The target is the 16S rRNA (guanine(966)-N(2))-methyltransferase RsmD from Desulfobulbaceae bacterium A2: MRIVGGVARGRRLHPPPANLAIRPSSDLLRESLCNILGPAQFRGHVLDLFAGTGAVGIEALSRGATGVVFVDRDLGALRLIEKNLLLLRNLINGCSLHLLRHDLQGGLDFLQRPELPPAASYRLVFLDPPYEKNLAGPTLAMVDRAQLLAPDGVVVVEERWPTELPQRCGSLHLDDTRRYGKAGLWFYRQHETA

The starting design is an 88-residue minibinder: MSDKREPTEAEKKIAKFLKKNAKKIKKADPGEFFDLVYDGFFAEYPAFASVMAVQDLFHMYDSVLDNEEFDEEEFLRQLKEGREKRAQ

This is the structural model for those sequences.
Amino acid sequence: MRIVGGVARGRRLHPPPANLAIRPSSDLLRESLCNILGPAQFRGHVLDLFAGTGAVGIEALSRGATGVVFVDRDLGALRLIEKNLLLLRNLINGCSLHLLRHDLQGGLDFLQRPELPPAASYRLVFLDPPYEKNLAGPTLAMVDRAQLLAPDGVVVVEERWPTELPQRCGSLHLDDTRRYGKAGLWFYRQHETA
Amino acid sequence: MSDKREPTEAEKKIAKFLKKNAKKIKKADPGEFFDLVYDGFFAEYPAFASVMAVQDLFHMYDSVLDNEEFDEEEFLRQLKEGREKRAQ
Repeated sequence: MRIVGGVARGRRLHPPPANLAIRPSSDLLRESLCNILGPAQFRGHVLDLFAGTGAVGIEALSRGATGVVFVDRDLGALRLIEKNLLLLRNLINGCSLHLLRHDLQGGLDFLQRPELPPAASYRLVFLDPPYEKNLAGPTLAMVDRAQLLAPDGVVVVEERWPTELPQRCGSLHLDDTRRYGKAGLWFYRQHETA
Repeated sequence: MSDKREPTEAEKKIAKFLKKNAKKIKKADPGEFFDLVYDGFFAEYPAFASVMAVQDLFHMYDSVLDNEEFDEEEFLRQLKEGREKRAQ
């Protein structure tokens, strides 16, 4: 697994240890995600829900993110992310970095901590739940209700392809989908009500 | 919160750990350093793992690498400044 663009392009990340059930993200999928979003989308705060290896959040740091909030319930995942951030420390100095251990079934209220980015400030929210556990829809609803996105923000969901995800979730509208083998990306943006 | 000049008990124990292991750390790559901290220090003091930010790991490693001799007082001062900047 490697960083595909930005200041850390080409750096190899430590893989998850064999005793952790963490699905690595595809380099191709991450490259395509970044091409679809464009460089400006990463310049701001990024929320990596179900962070796993943290590859998307780390890619965002390489591409100029102001900071990343990594969330996972698995302590092993968060330690892997810390290990990889330490590997890159000289390239990501000054970035805001938060690693939070939470099970999202309890909602997103933990994101209201004063040291974290405020509501309406995330330019990218990435959701990569375990495949086929029916977690993507409910989490997308939580993200909408929590009002996390900056005005030009996007929520990206990764799920197994095909999966039925809603066309609309409150203010979030499905604007694009892309297939990458057995995986898919669903892109949600806020639409004005008037 | 109000200003605190005193290092925490966790910070004092971390500084002693770094002083004791400075030669080993200077020979370690980042992955080996990470493993030393988690398998050594946090295995002995697991309650302290939850109070450290990832930036503290950066400071720990660089404080040993950037100096011929580890300066415990300077390390503790820098760690406090890092906490204050992240809180802002």

The site centres on a target helix carrying the charged R79, E82, K83 and R89 and the nonpolar L85, L86 and L87, beside strand residues L97 and L99. The binder faces it with its second and fourth helices. Every structure and binding outcome here is computed, not measured. Each mutant is compared with the template, the best design so far, which changes only when an edit is carried forward.

## Mutant 1

How does Y to W at position 38 affect the bound state?

Prediction: Its stability is about the same. Y38, in the binder's second helix, lies against target R79 and hydrogen bonds to target E82. W38 keeps only the R79 contact. Binder V54 and L57 also leave E82, with L57 moving to target L86. The hydrogen bond seems dispensable when a large ring remains. The template keeps Y38.

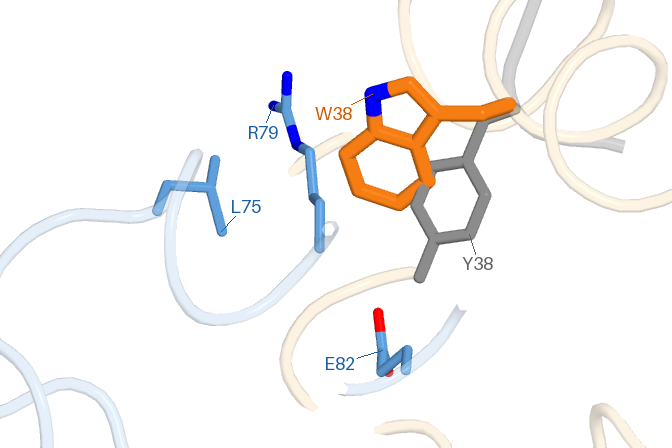
Y to W at position 38 near target L75, R79 and E82, with the old side chain gray, the new one orange and target residues blue. In every panel, a dashed line is a polar contact in that particular model; the text goes by what most predictions agree on, which may be fewer bonds.

## Mutant 2

Which binds more strongly, the template or the mutant with F to N at position 58?

Prediction: The template, by far. F58, in the binder's fourth helix, nestles among target L85, L86, R89 and L97. With N58, the complex cannot be modelled reliably. A small polar amide is probably a poor substitute for a ring in this leucine-rich patch.

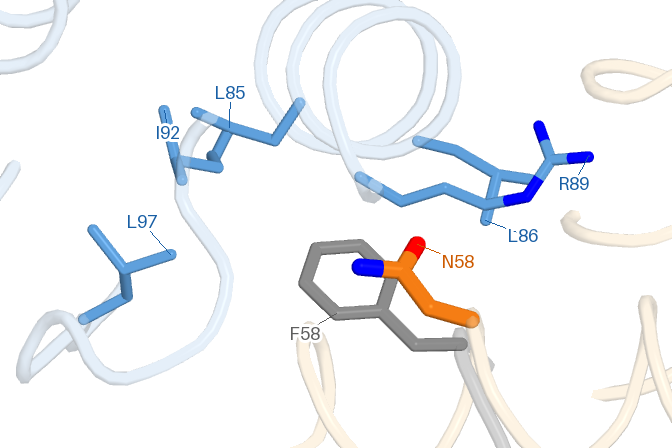
F to N at position 58, with target L85, L86, R89, I92 and L97.

## Mutant 3

Does L to F at position 57 strengthen or weaken binding?

Prediction: It weakens binding greatly. Binder L57, in the fourth helix, rests against target E82, while the F57 mutant has no dependable bound arrangement. Both side chains are nonpolar, so shape may be the issue, with the rigid ring fitting poorly where leucine sits.

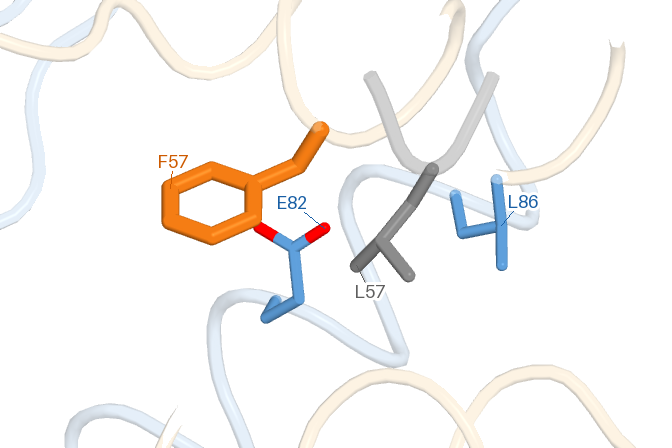
L to F at position 57, with target E82 and L86.

## Mutant 4

Does D to N at position 66 strengthen binding?

Prediction: Yes, it does. The edit removes a negative charge from the binder's fourth helix, but neither side chain touches the target consistently. Binder L57 shifts from target E82 to L86, as it does without benefit in mutant 1, so the contacts leave the gain unexplained. N66 is carried forward in the new template.

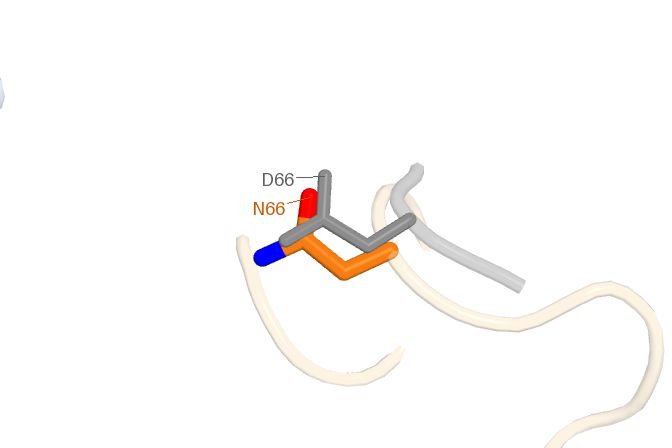
D to N at position 66, with no target residue close enough to draw.

## Mutant 5

Does F to G at position 34 leave affinity intact?

Prediction: No, affinity drops sharply. F34, in the binder's second helix, spans target R79, E82, K83 and L86. G34 yields no trustworthy bound structure. Glycine probably costs both the ring's broad contact surface and some helix stability.

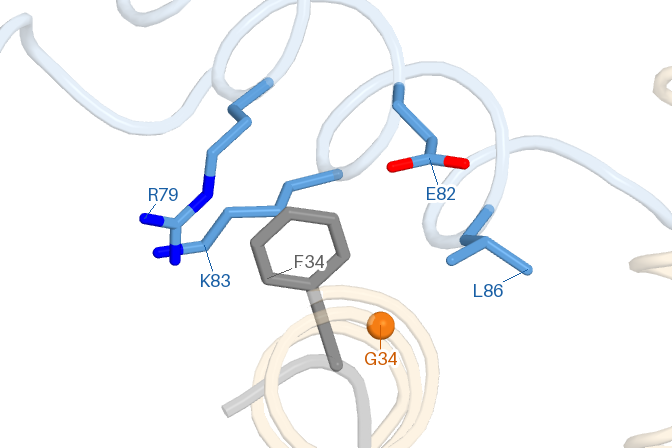
F to G at position 34, with target R79, E82, K83 and L86.

## Mutant 6

Would you keep or drop F to N at position 34?

Prediction: Drop it; binding suffers. Binder N34 still touches target K83 and L86, and replaces the ring's packing against R79 and E82 with hydrogen bonds. Binder D35 gains a salt bridge to R79, and binder Y38 and L57 settle against E82. However, binder V54 leaves E82, L57 leaves L86, and Q55 loses a hydrogen bond to the backbone of target L97. The new polar contacts apparently cannot repay the lost aromatic packing.

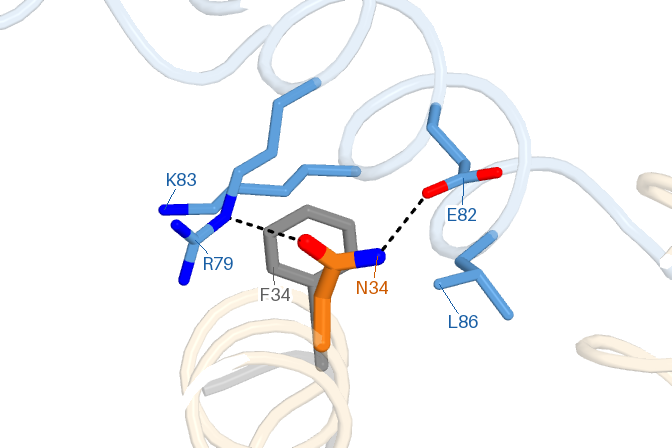
F to N at position 34, with target R79, E82, K83 and L86.

## Mutant 7

What does S to E at position 50 do to the bound state?

Prediction: The bound state is stabilised. Position 50 lies in the binder's third helix and has no lasting target contact before or after. Glutamate generally suits helices better than serine, which may help, but the contacts offer no explanation. E50 joins N66 in the new template.

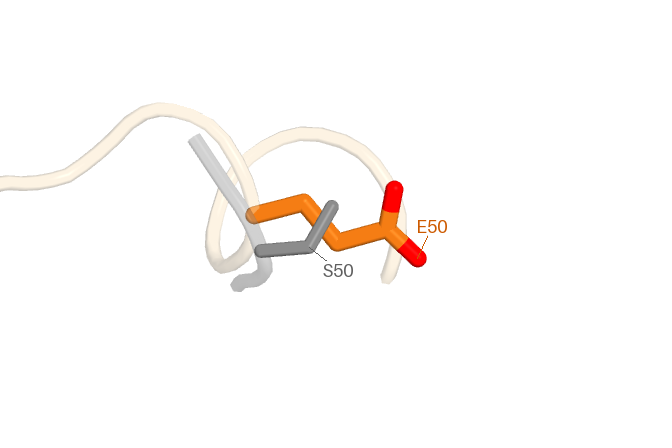
S to E at position 50, with no target residue close enough to draw.

## Mutant 8

How does Q to I at position 88 rank against the template?

Prediction: They look equivalent. Q88, the binder's last residue, sits in a loop with no regular target contact. I88 grazes target P114 and E115, while binder D62 loses its packing against target R89. So light a touch from a chain end probably adds little. The template keeps Q88.

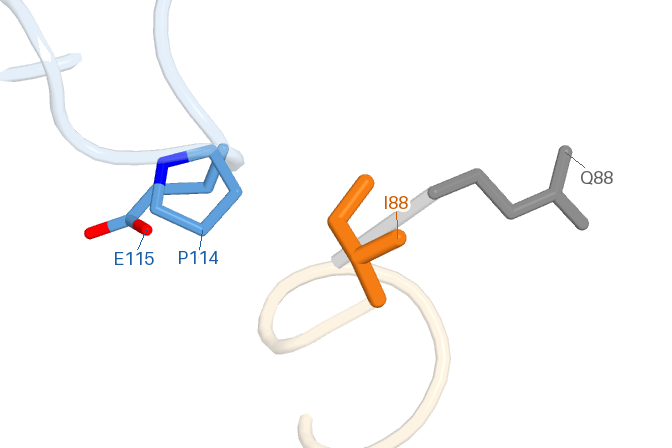
Q to I at position 88, with target P114 and E115.

## Mutant 9

Is Q to M at position 88 expected to strengthen or weaken binding?

Prediction: Neither; binding stays about the same. Like glutamine, methionine finds no stable partner on the target. Together with mutant 8, this suggests that a nonpolar side chain offers little at the binder's tip. The template is unchanged.

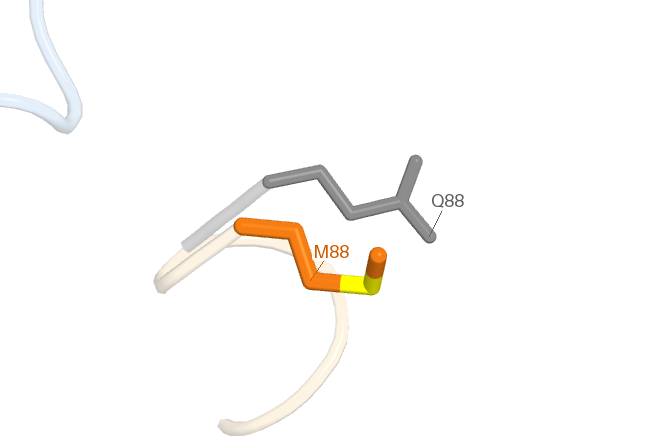
Q to M at position 88, with no target residue close enough to draw.

## Mutant 10

Does L to Q at position 57 make the binder hold more tightly?

Prediction: No, binding gets much weaker. In this template, binder L57 only brushes target L86, whereas Q57 hydrogen bonds to target E82. Since both a ring and an amide fare badly here, leucine's shape and nonpolar character may help organise the binder's own packing.

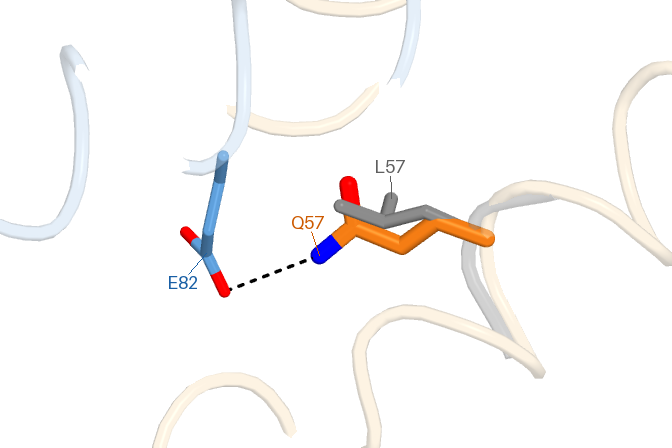
L to Q at position 57, with target E82.

## Mutant 11

Is affinity preserved with P to G at position 30?

Prediction: No, it drops. P30, in the binder's second helix, sits against target L86 and L87, but G30 only skims them. Glycine offers no side chain to cover these leucines and may also loosen the backbone.

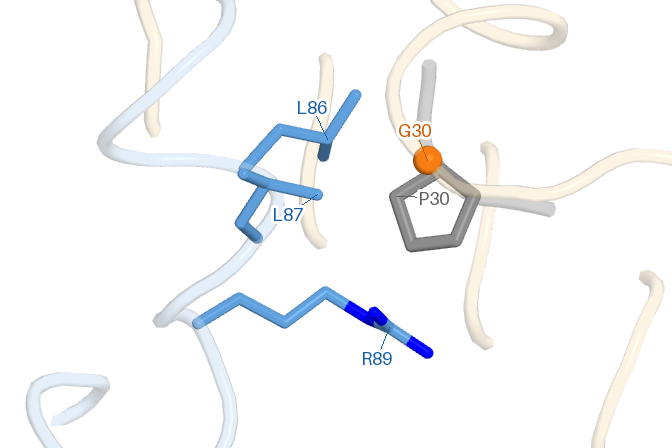
P to G at position 30, with target L86, L87 and R89.

## Mutant 12

Is Y to V at position 61 an edit to keep or to drop?

Prediction: Drop it; binding suffers badly. Y61, in the binder's fourth helix, presses on target L86 and R89, while V61 reaches only R89. Three other binder contacts disappear: F33 with target L86, V54 with E82, and the Q55 hydrogen bond to the L97 backbone. The long aromatic side chain seems to brace the surrounding interface in a way valine cannot.

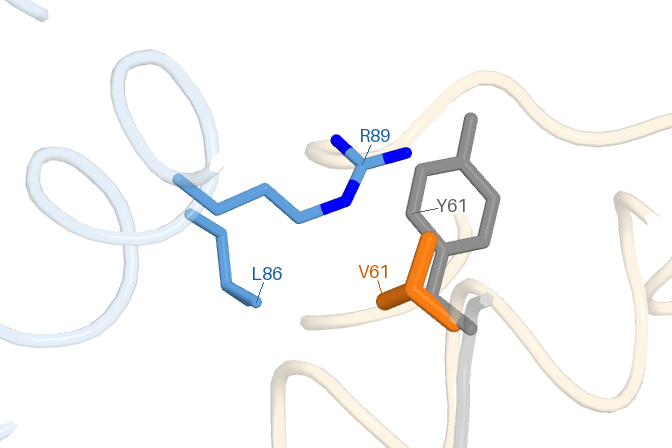
Y to V at position 61, with target L86 and R89.

## Mutant 13

How would you characterise the impact of F to D at position 34 on the bound state?

Prediction: It is strongly destabilised. Binder F34 covers target R79, E82, K83 and L86, and no credible complex emerges with D34. Although R79 and K83 are positive, aspartate would also face the negative E82 and nonpolar L86. All three substitutions at this position point to a need for broad nonpolar coverage.

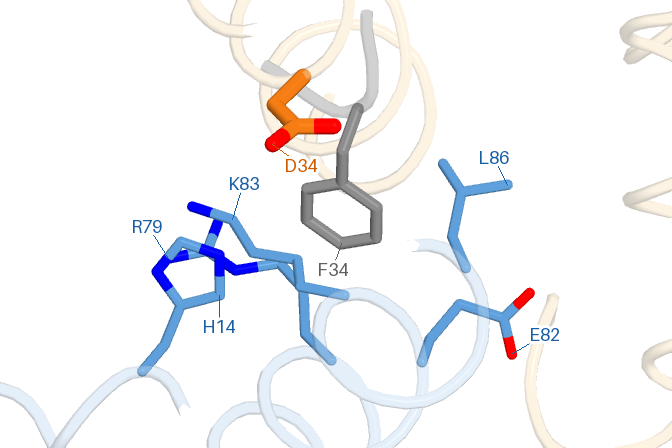
F to D at position 34, with target H14, R79, E82, K83 and L86.

## Mutant 14

Which is the stronger binder, the template or the mutant with R to E at position 86?

Prediction: The template. Binder R86, in the fifth helix, makes glancing contact with target E115, and binder E86 has no consistent target contact. Reversing the charge may turn a weak attraction into repulsion, though so faint a contact leaves that uncertain.

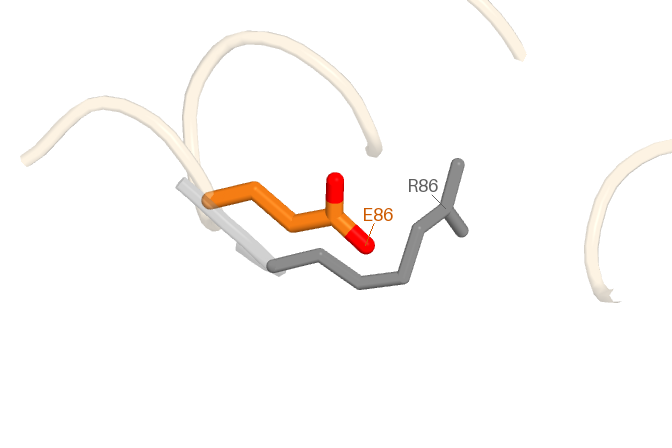
R to E at position 86, with no target residue close enough to draw.

## Mutant 15

Does P to A at position 30 strengthen or weaken binding?

Prediction: Neither; binding is about level. Binder A30 keeps proline's contact with target L86 but gives up L87. Compared with glycine, alanine's methyl group and more restricted backbone appear to be enough. The template keeps P30.

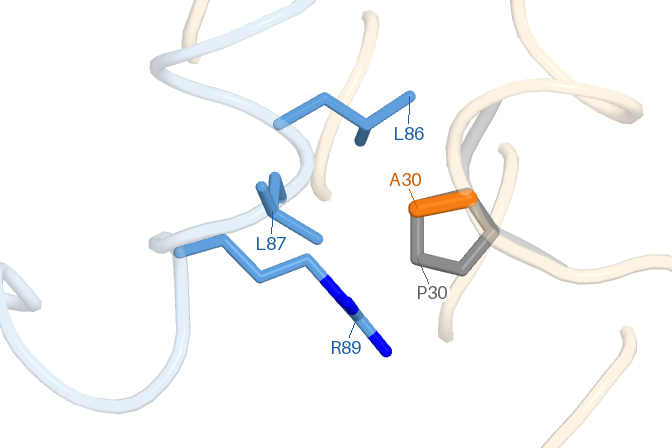
P to A at position 30, with target L86, L87 and R89.

## The best design

The best design overall combines D to N at position 66 with S to E at position 50: MSDKREPTEAEKKIAKFLKKNAKKIKKADPGEFFDLVYDGFFAEYPAFAEVMAVQDLFHMYDSVLNNEEFDEEEFLRQLKEGREKRAQ

It is predicted to bind far better than the starting design, with a confidently modelled interface, although neither edited residue steadily touches the target.

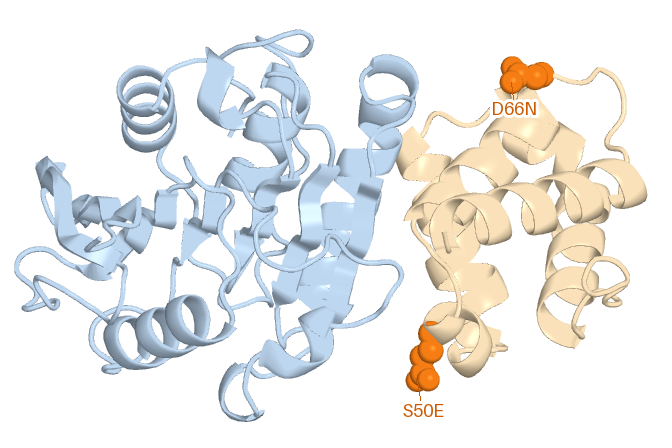
The final complex, with the target pale blue, the binder pale orange and the side chains that differ from the start as orange spheres.

## What this target wants

The predictions favor aromatic side chains around target L86: binder F34 reaching towards R79, E82 and K83, F58 among L85, R89 and L97, and Y61 against R89. They also favor leucine at binder position 57 and proline or alanine at 30, and accept either tyrosine or tryptophan at 38.

Binder F33 and V54 add nonpolar packing, D35 and D62 form salt bridges with target K83 and R89, and Q55 hydrogen bonds to the target L97 backbone, though no mutant tests these five directly. At the binder's periphery, the predictions favor E50, N66 and arginine over glutamate at 86, and show no preference among the residues tried at 88.

They argue against small or polar replacements at binder positions 34, 58 and 61, glycine at 30, and phenylalanine or glutamine at 57. At 34 and 57, even new hydrogen bonds are not predicted to make up for the nonpolar side chain that is lost.